# Interface mutations in a minibinder against a Thermomonosporaceae glycine-rich domain-containing protein-like target

Target sequence: MTVTTERATGIALEPRELVDRALFDKLSAYVAKHQEVTRSYAEGVVGQTLVWLRAVADNPGVRLAMSETVDPGWHAFLLHSQDYARYCADNLGYYLHHVPPTPGVAACEEEIARTLPALRATGYRVDDEHWAGTAYPCCPPDPCVVKAPRA

Starting minibinder, 77 residues: GKDELFDRLAAEYALTPEERDNAAFLVFADEEDEQLYARDPEEAARVAVDYHDYIRDKAAAREGGIPLSERLRRRRQ

Folding the sequences together gives this model.
Amino acid sequence: MTVTTERATGIALEPRELVDRALFDKLSAYVAKHQEVTRSYAEGVVGQTLVWLRAVADNPGVRLAMSETVDPGWHAFLLHSQDYARYCADNLGYYLHHVPPTPGVAACEEEIARTLPALRATGYRVDDEHWAGTAYPCCPPDPCVVKAPRA
Amino acid sequence: GKDELFDRLAAEYALTPEERDNAAFLVFADEEDEQLYARDPEEAARVAVDYHDYIRDKAAAREGGIPLSERLRRRRQ
Repeated sequence: MTVTTERATGIALEPRELVDRALFDKLSAYVAKHQEVTRSYAEGVVGQTLVWLRAVADNPGVRLAMSETVDPGWHAFLLHSQDYARYCADNLGYYLHHVPPTPGVAACEEEIARTLPALRATGYRVDDEHWAGTAYPCCPPDPCVVKAPRA
Repeated sequence: GKDELFDRLAAEYALTPEERDNAAFLVFADEEDEQLYARDPEEAARVAVDYHDYIRDKAAAREGGIPLSERLRRRRQ
């Protein structure tokens, strides 16, 4: 058997393990090129996208905030639509749409507050620099109006 | 093949093994890149290496505070 639940002892699992290697590399190369960032940074963005998607899967019916710096990984996945549809079917049981924000949307504070704990509850490595601060003033599942976390 | 192309270009551009692998990582970054590789593997590989250099220099300038133009000037010395 079977069970490979090691890492439940406080050593975080690596996000790249959430999908096969070929898909992880394809999404990471897309992000690296289109965001003009290093491979290492792009792999971090894609990895955190996958942890977020796992948290969504683990918390049905709960809205979780997306990070401005991680969102490019989600957009990359969406553009690889056959892979994304398969991922959604296998892991969520429904297609998670990227819905543009509604102007004037309120109540993002609750979603922001529960997002980081939900990410950590997955057991996968959470890169706090992507989720820290006031990265998102708006409600998920789609970042409403996304500004680069300062500059 | 792809490995032989990137090994040759790494020598031409004086890339480290890591830089060579990162450029090769970009050669299929999107559908346009895949189509170029299918059509002209040598050109696709050169484009990927050129883009790796661009990304590397841009990222280093952004993180180090040194403008891209200044970093490029220093590389020519």

The site on the target comprised helical residues Asp25, Lys26, Ser28, Ala29, Tyr30, Ala32, Lys33, His34, Arg39 and Glu43, together with loop residues Glu36, Val37 and Thr38. The binder faced it with helix 2, the following loop, and helices 3 and 4. All complexes were modelled, and every outcome was predicted from them rather than measured.

Each trial modified the current lead, initially the starting design, and was compared with it. Mutations always refer to the binder.

## Helix 2 and the central interface

In trial 1, p.Phe25Ile/p.Leu26Met made predicted binding much weaker. Binder Phe25, in helix 2, had rested against target Asp25, Ser28, Ala29 and Arg39, while its neighbour Leu26 only grazed the site. The variant could not be placed reliably, plausibly because it lacked the ring, although the mutations were not separated.

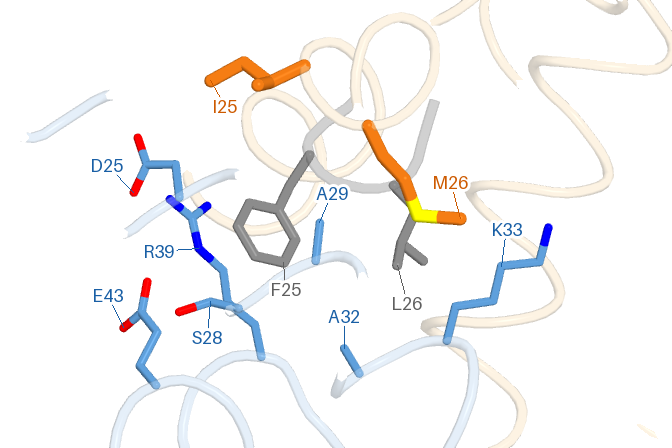
Binder p.Phe25Ile/p.Leu26Met overlaid on the earlier pose, with old side chains gray, new ones orange, and target residues, including Ala29 and Arg39, blue. Throughout, dashed lines are the polar contacts of just the one model drawn; the description keeps to bonds found in a majority of the models.

In trial 2, p.Phe25Asp/p.Asp33Tyr was strongly disfavored by the calculation. It introduced a carboxylate where the ring had met target Asp25, and removed the helix 3 salt bridge between binder Asp33 and target Lys33. Either change could have been responsible.

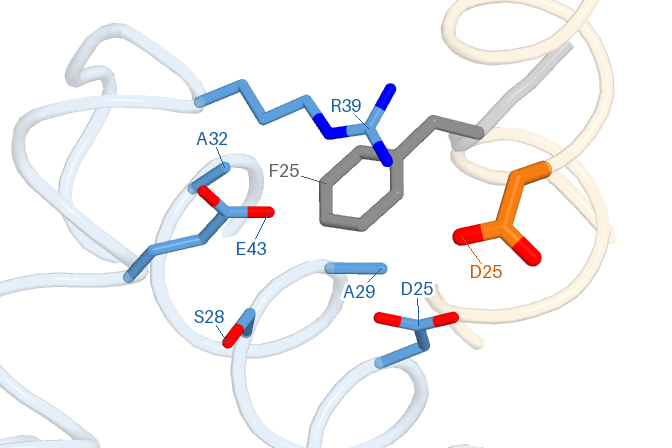
Binder p.Phe25Asp overlaid near target Asp25, Ser28 and Arg39.

With p.Phe25Asn alone in trial 3, the modelled interface deteriorated sharply. Asparagine is neutral, so added charge was unnecessary for a loss here. A small polar amide probably could not replace the broad packing surface of phenylalanine.

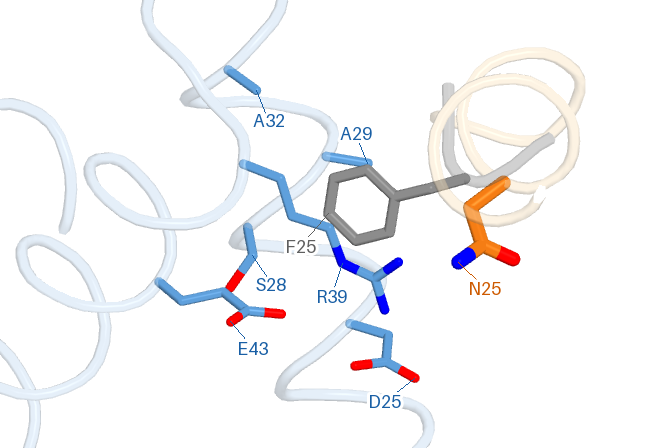
Binder p.Phe25Asn overlaid near target Ser28, Ala29 and Arg39.

## Contacts along target Lys33 to Arg39

Trial 4 introduced p.Ile55Tyr, and predicted binding was weaker. Binder Ile55, in helix 4, had nestled against target loop residues Glu36 and Val37. The variant's position was uncertain, but the longer phenolic side chain may have been too bulky there.

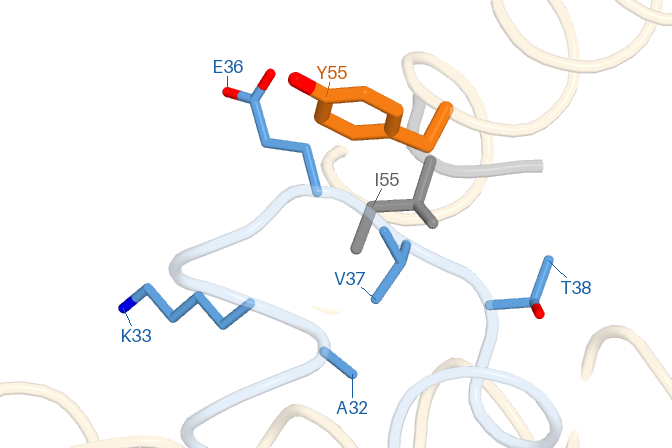
Binder p.Ile55Tyr overlaid near target Glu36, Val37 and Thr38.

In trial 5, p.Asp30Glu was heavily disfavored by the calculation. From the binder loop, Asp30 had lain against target Tyr30, formed a salt bridge with Lys33 and hydrogen-bonded to His34. Glutamate keeps the charge but adds a methylene, suggesting that this network depended on exact reach.

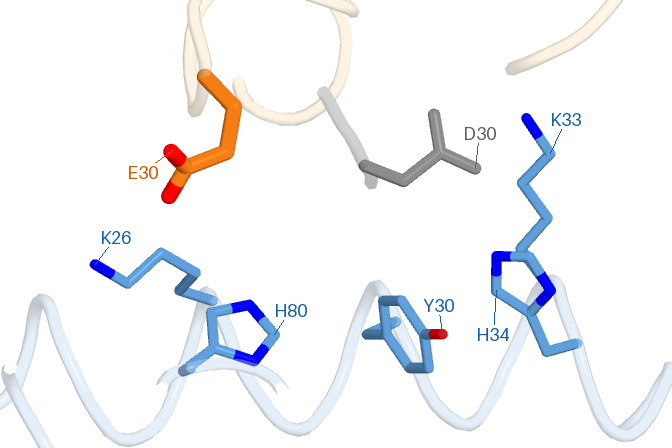
Binder p.Asp30Glu overlaid near target Tyr30, Lys33 and His34.

Trial 6 combined p.Phe25Met/p.Tyr54Arg, and the modelled interface deteriorated greatly. The binder lost both the Phe25 ring and the helix 4 Tyr54 ring, which had leaned on target Glu36. This trial alone could not apportion the effect.

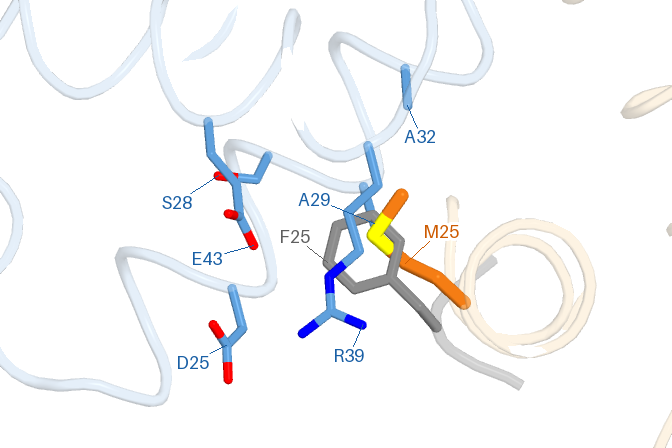
Binder p.Phe25Met with target Asp25, Ala29 and Arg39.

In trial 7, p.Asp33Tyr by itself gave far weaker predicted binding. Neutral tyrosine could not keep the salt bridge to target Lys33, implying that the acid mattered even with binder Phe25 intact, though added bulk may also have contributed.

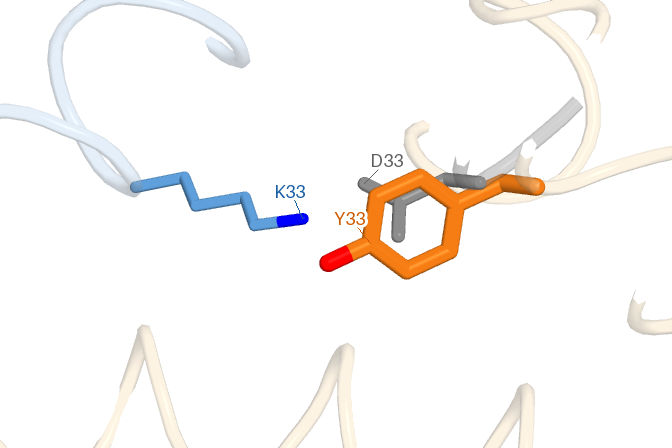
Binder p.Asp33Tyr overlaid near target Lys33.

For p.Phe25His/p.Ala29Gln in trial 8, the modelled interface deteriorated severely. Binder Ala29, in the loop, had fitted against target Ala29 and Lys33, where glutamine may have lacked room. Histidine also offered a smaller, more polar ring than phenylalanine, and no dependable arrangement emerged to distinguish these explanations.

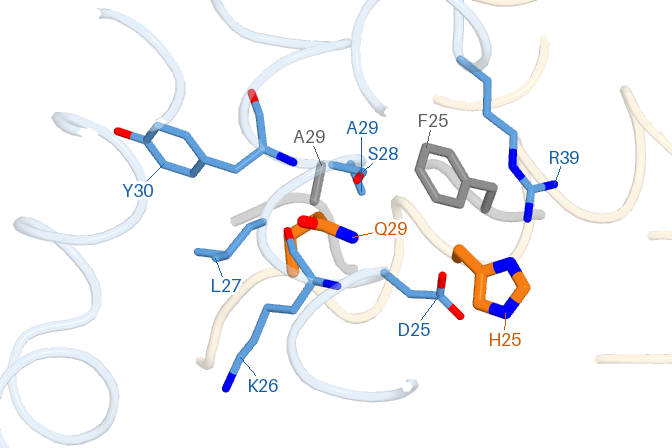
Binder p.Phe25His/p.Ala29Gln overlaid near target Asp25, Ala29 and Tyr30.

Trial 9, p.Asn22Glu/p.Ile55Trp, was strongly disfavored by the calculation. Binder Asn22, in helix 2, had hydrogen-bonded to target Arg39. Glutamate could in principle pair with that arginine, but tryptophan may have crowded the target loop, as suspected for tyrosine at the same position.

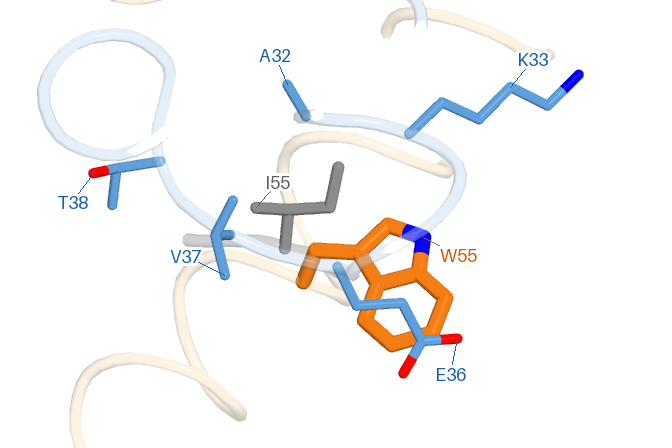
Binder p.Ile55Trp overlaid near target Glu36, Val37 and Thr38.

Trial 10 isolated p.Phe25Met, and predicted binding was much weaker. This mutation was therefore sufficient to account for trial 6. Hydrophobicity alone seemed inadequate for the patch around target Ala29, since flexible methionine lacks the rigid, flat face of phenylalanine.

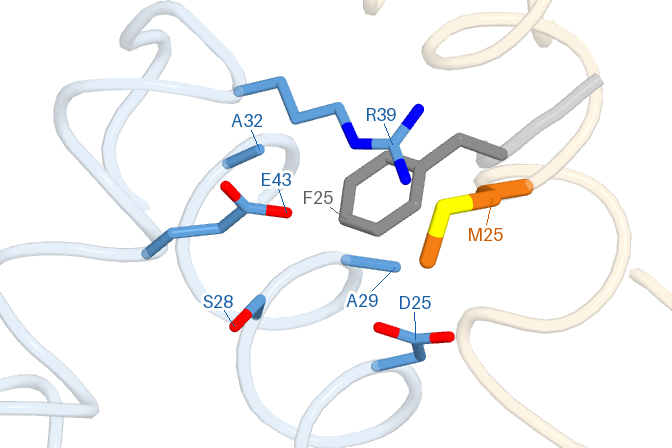
Binder p.Phe25Met overlaid near target Ser28, Ala29 and Arg39.

In trial 11, p.Asn22Gln/p.Tyr51Asp caused a large deterioration of the modelled interface. Binder Tyr51, in helix 4, had pressed against target Lys33 and hydrogen-bonded to its backbone. Aspartate was perhaps too short to do either, while the longer amide at binder position 22 may have disturbed the bond to target Arg39.

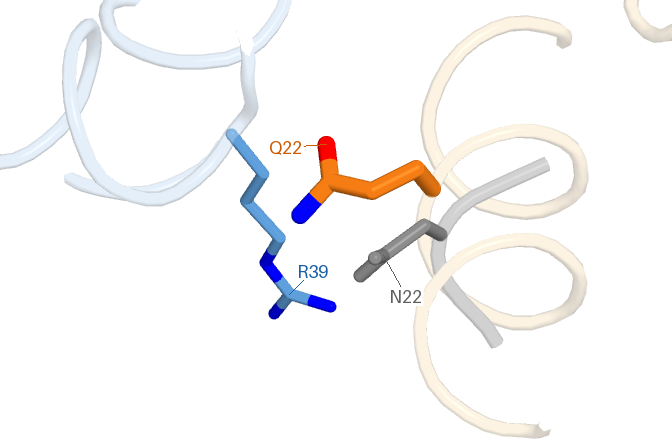
Binder p.Asn22Gln overlaid near target Arg39.

After p.Ala29Gly/p.Asp30Leu in trial 12, predicted binding was far weaker. Glycine removed a packing methyl group and probably loosened the binder loop. Leucine could form neither the salt bridge to target Lys33 nor the hydrogen bond to target His34.

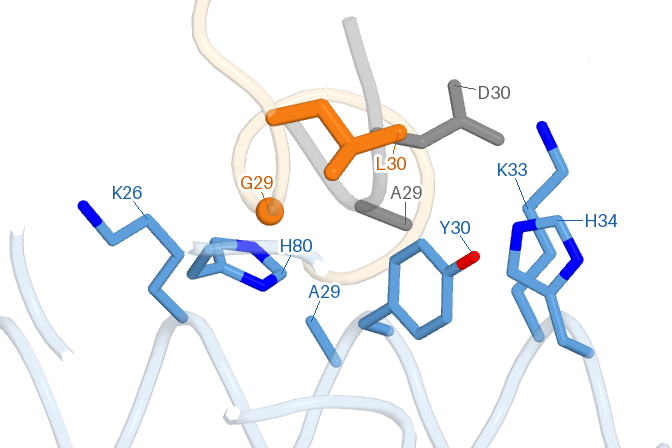
Binder p.Ala29Gly/p.Asp30Leu overlaid near target Tyr30, Lys33 and His34.

Trial 13 tested p.Asp33Trp/p.Arg62Ala, which the calculation heavily disfavored. Binder Arg62, in helix 4, had donated a hydrogen bond to the backbone of target Glu36. Alanine's side chain could not, but the simultaneous loss of the acid facing target Lys33 left that bond's importance unresolved.

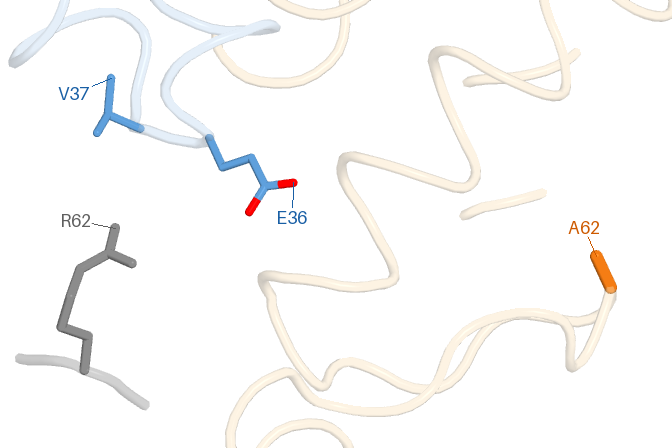
Binder p.Arg62Ala overlaid near target Glu36 and Val37.

With p.Phe25Glu/p.Tyr54Asn in trial 14, the modelled interface deteriorated sharply. Glutamate may have been repelled by target Asp25, and asparagine offered less surface to target Glu36 than tyrosine had. The starting design remained the current lead.

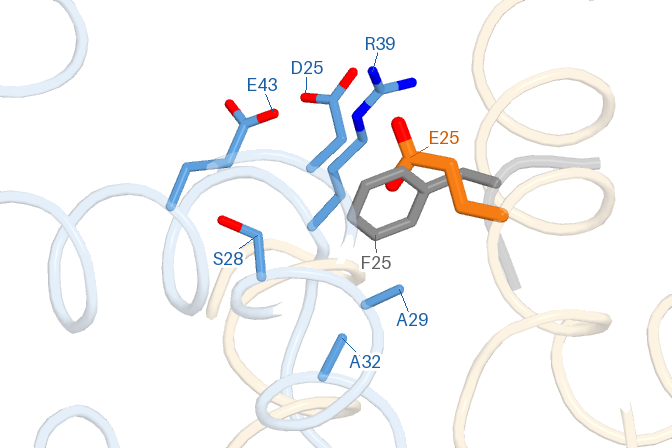
Binder p.Phe25Glu overlaid near target Asp25, Ala29 and Arg39.

In trial 15, p.Tyr54Arg alone made predicted binding much stronger, and the variant became the current lead. Packing against target Glu36 gave way to a salt bridge, suggesting that this acid was better served by an opposite charge. Binder Leu26 also settled against target Lys33, and binder Tyr51 moved its hydrogen bond from that lysine's backbone to its side chain. In trial 6, losing Phe25 had evidently masked the benefit.

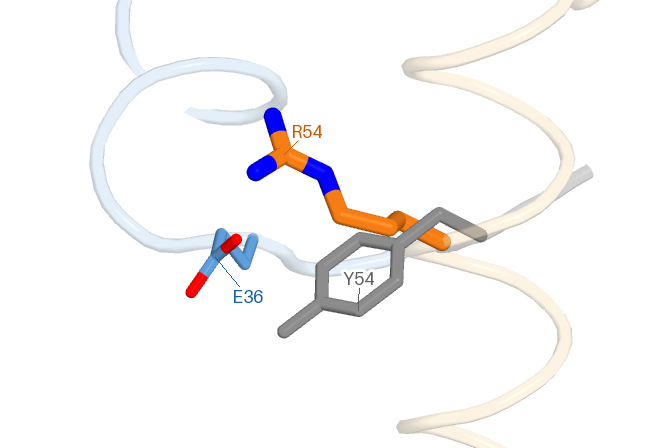
Binder p.Tyr54Arg with target Glu36.

Trial 16 added p.Phe25Glu/p.Asp33Gln to this lead and was strongly disfavored by the calculation. Without the aromatic packing and the Asp33 salt bridge to target Lys33, the binder had no well-defined placement despite carrying Arg54. Neither mutation was kept.

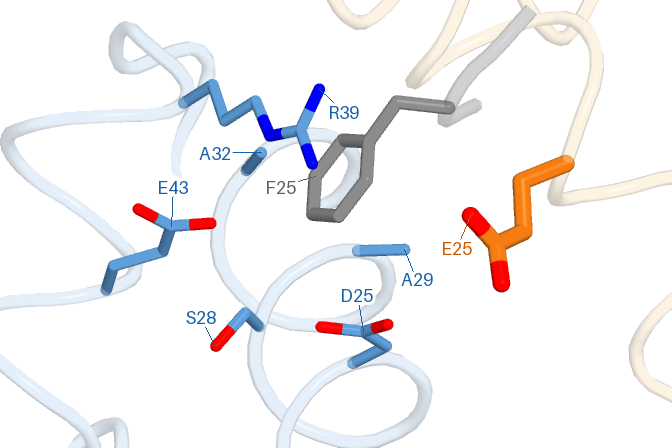
Binder p.Phe25Glu overlaid near target Asp25, Ser28 and Arg39.

With p.Tyr51Arg in trial 17, the modelled interface improved, and the mutation joined Arg54 in the current lead. Binder Arg51 still lay against target Lys33, but the hydrogen bond was gone and like charges were now close. The binder also shifted, and its helix 3 Glu32 gained a salt bridge to that lysine, which may have outweighed the repulsion.

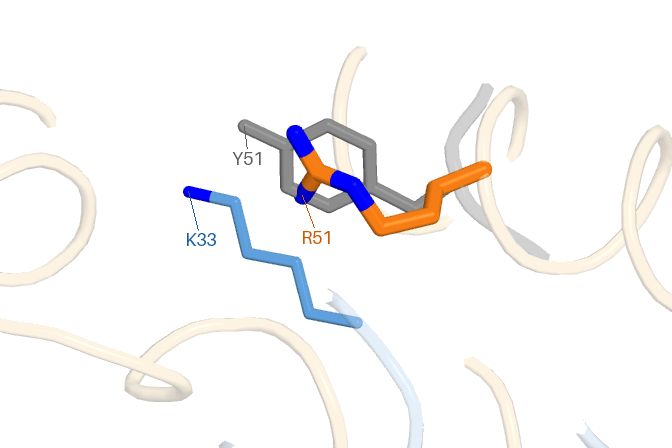
Binder p.Tyr51Arg with target Lys33.

## The periphery: helices 4 and 5

In trial 18, p.Arg56Glu/p.Leu68Phe was favored by the calculation, and both mutations were carried forward. Neither original residue had touched the target consistently. Afterwards, binder Glu56 in helix 4 only brushed target Thr38, and Phe68 in helix 5 made no lasting contact, so the contacts did not explain the gain.

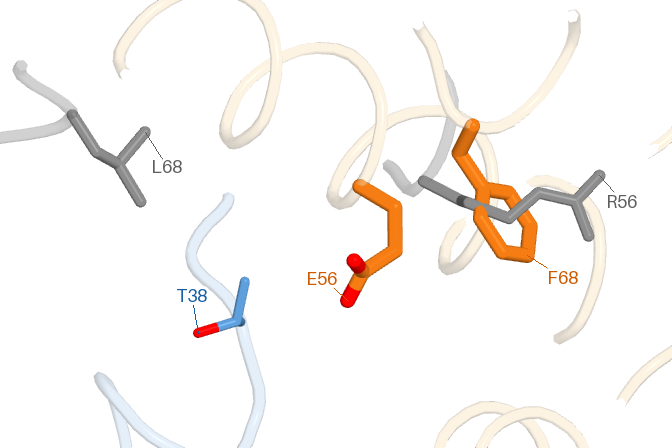
Binder p.Arg56Glu/p.Leu68Phe with target Thr38, the old binder overlaid on the new pose.

Trial 19, the reversion p.Phe68Leu, left predicted binding essentially unchanged. Neither side chain engaged the target steadily, and the result pointed to p.Arg56Glu as the source of the preceding gain, perhaps through the binder's charge balance. The current lead kept Phe68.

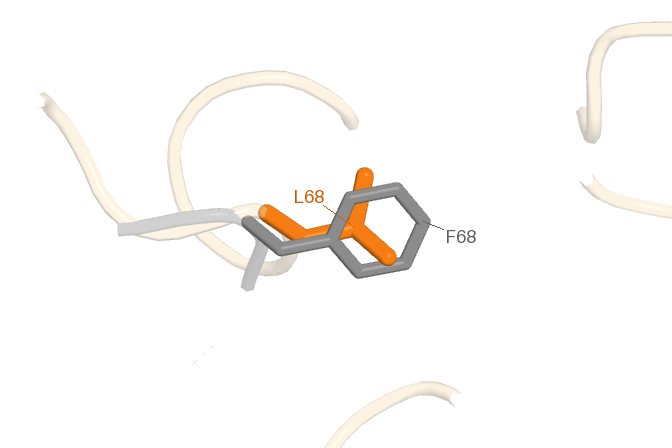
Binder p.Phe68Leu, with no target residue close enough to be drawn.

## The complete interface

The best design carried p.Tyr51Arg/p.Tyr54Arg/p.Arg56Glu/p.Leu68Phe. Its interface was modelled with confidence, and its predicted binding was much stronger than that of the starting design.

Final sequence: GKDELFDRLAAEYALTPEERDNAAFLVFADEEDEQLYARDPEEAARVAVDRHDRIEDKAAAREGGIPFSERLRRRRQ

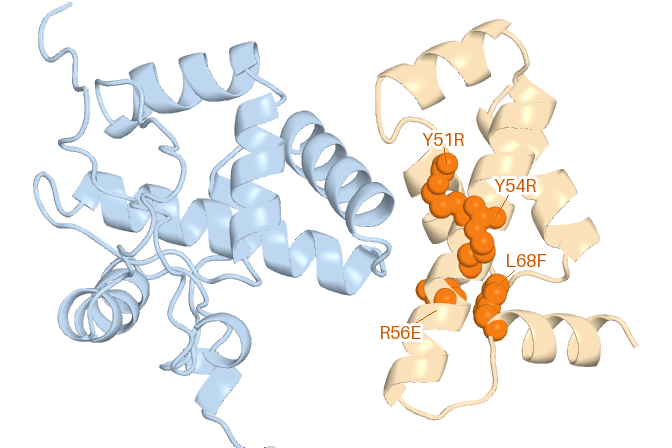
The final complex, with the target pale blue, the binder pale orange and side chains differing from the start as orange spheres.

The predictions favored phenylalanine at binder position 25, covering target Asp25, Ser28, Ala29 and Arg39; every variant lacking it fared far worse. They also favored acids around target Lys33, namely the short Asp30 and Asp33, joined by Glu32 in the final model. Binder Asn22 and the small Ala29 completed this region, although neither was mutated alone.

On helix 4, the calculation favored arginine at positions 51 and 54, compact isoleucine at 55 and probably glutamate at 56. Positive charge near target Glu36 appeared useful, but in the final model binder Lys58 supplied that salt bridge, and Arg54 and Arg62 were no longer among the steady contacts. The predictions argued against replacing binder Phe25, lengthening Asp30, exchanging Asp33 for a bulky neutral residue, or placing a large aromatic at position 55.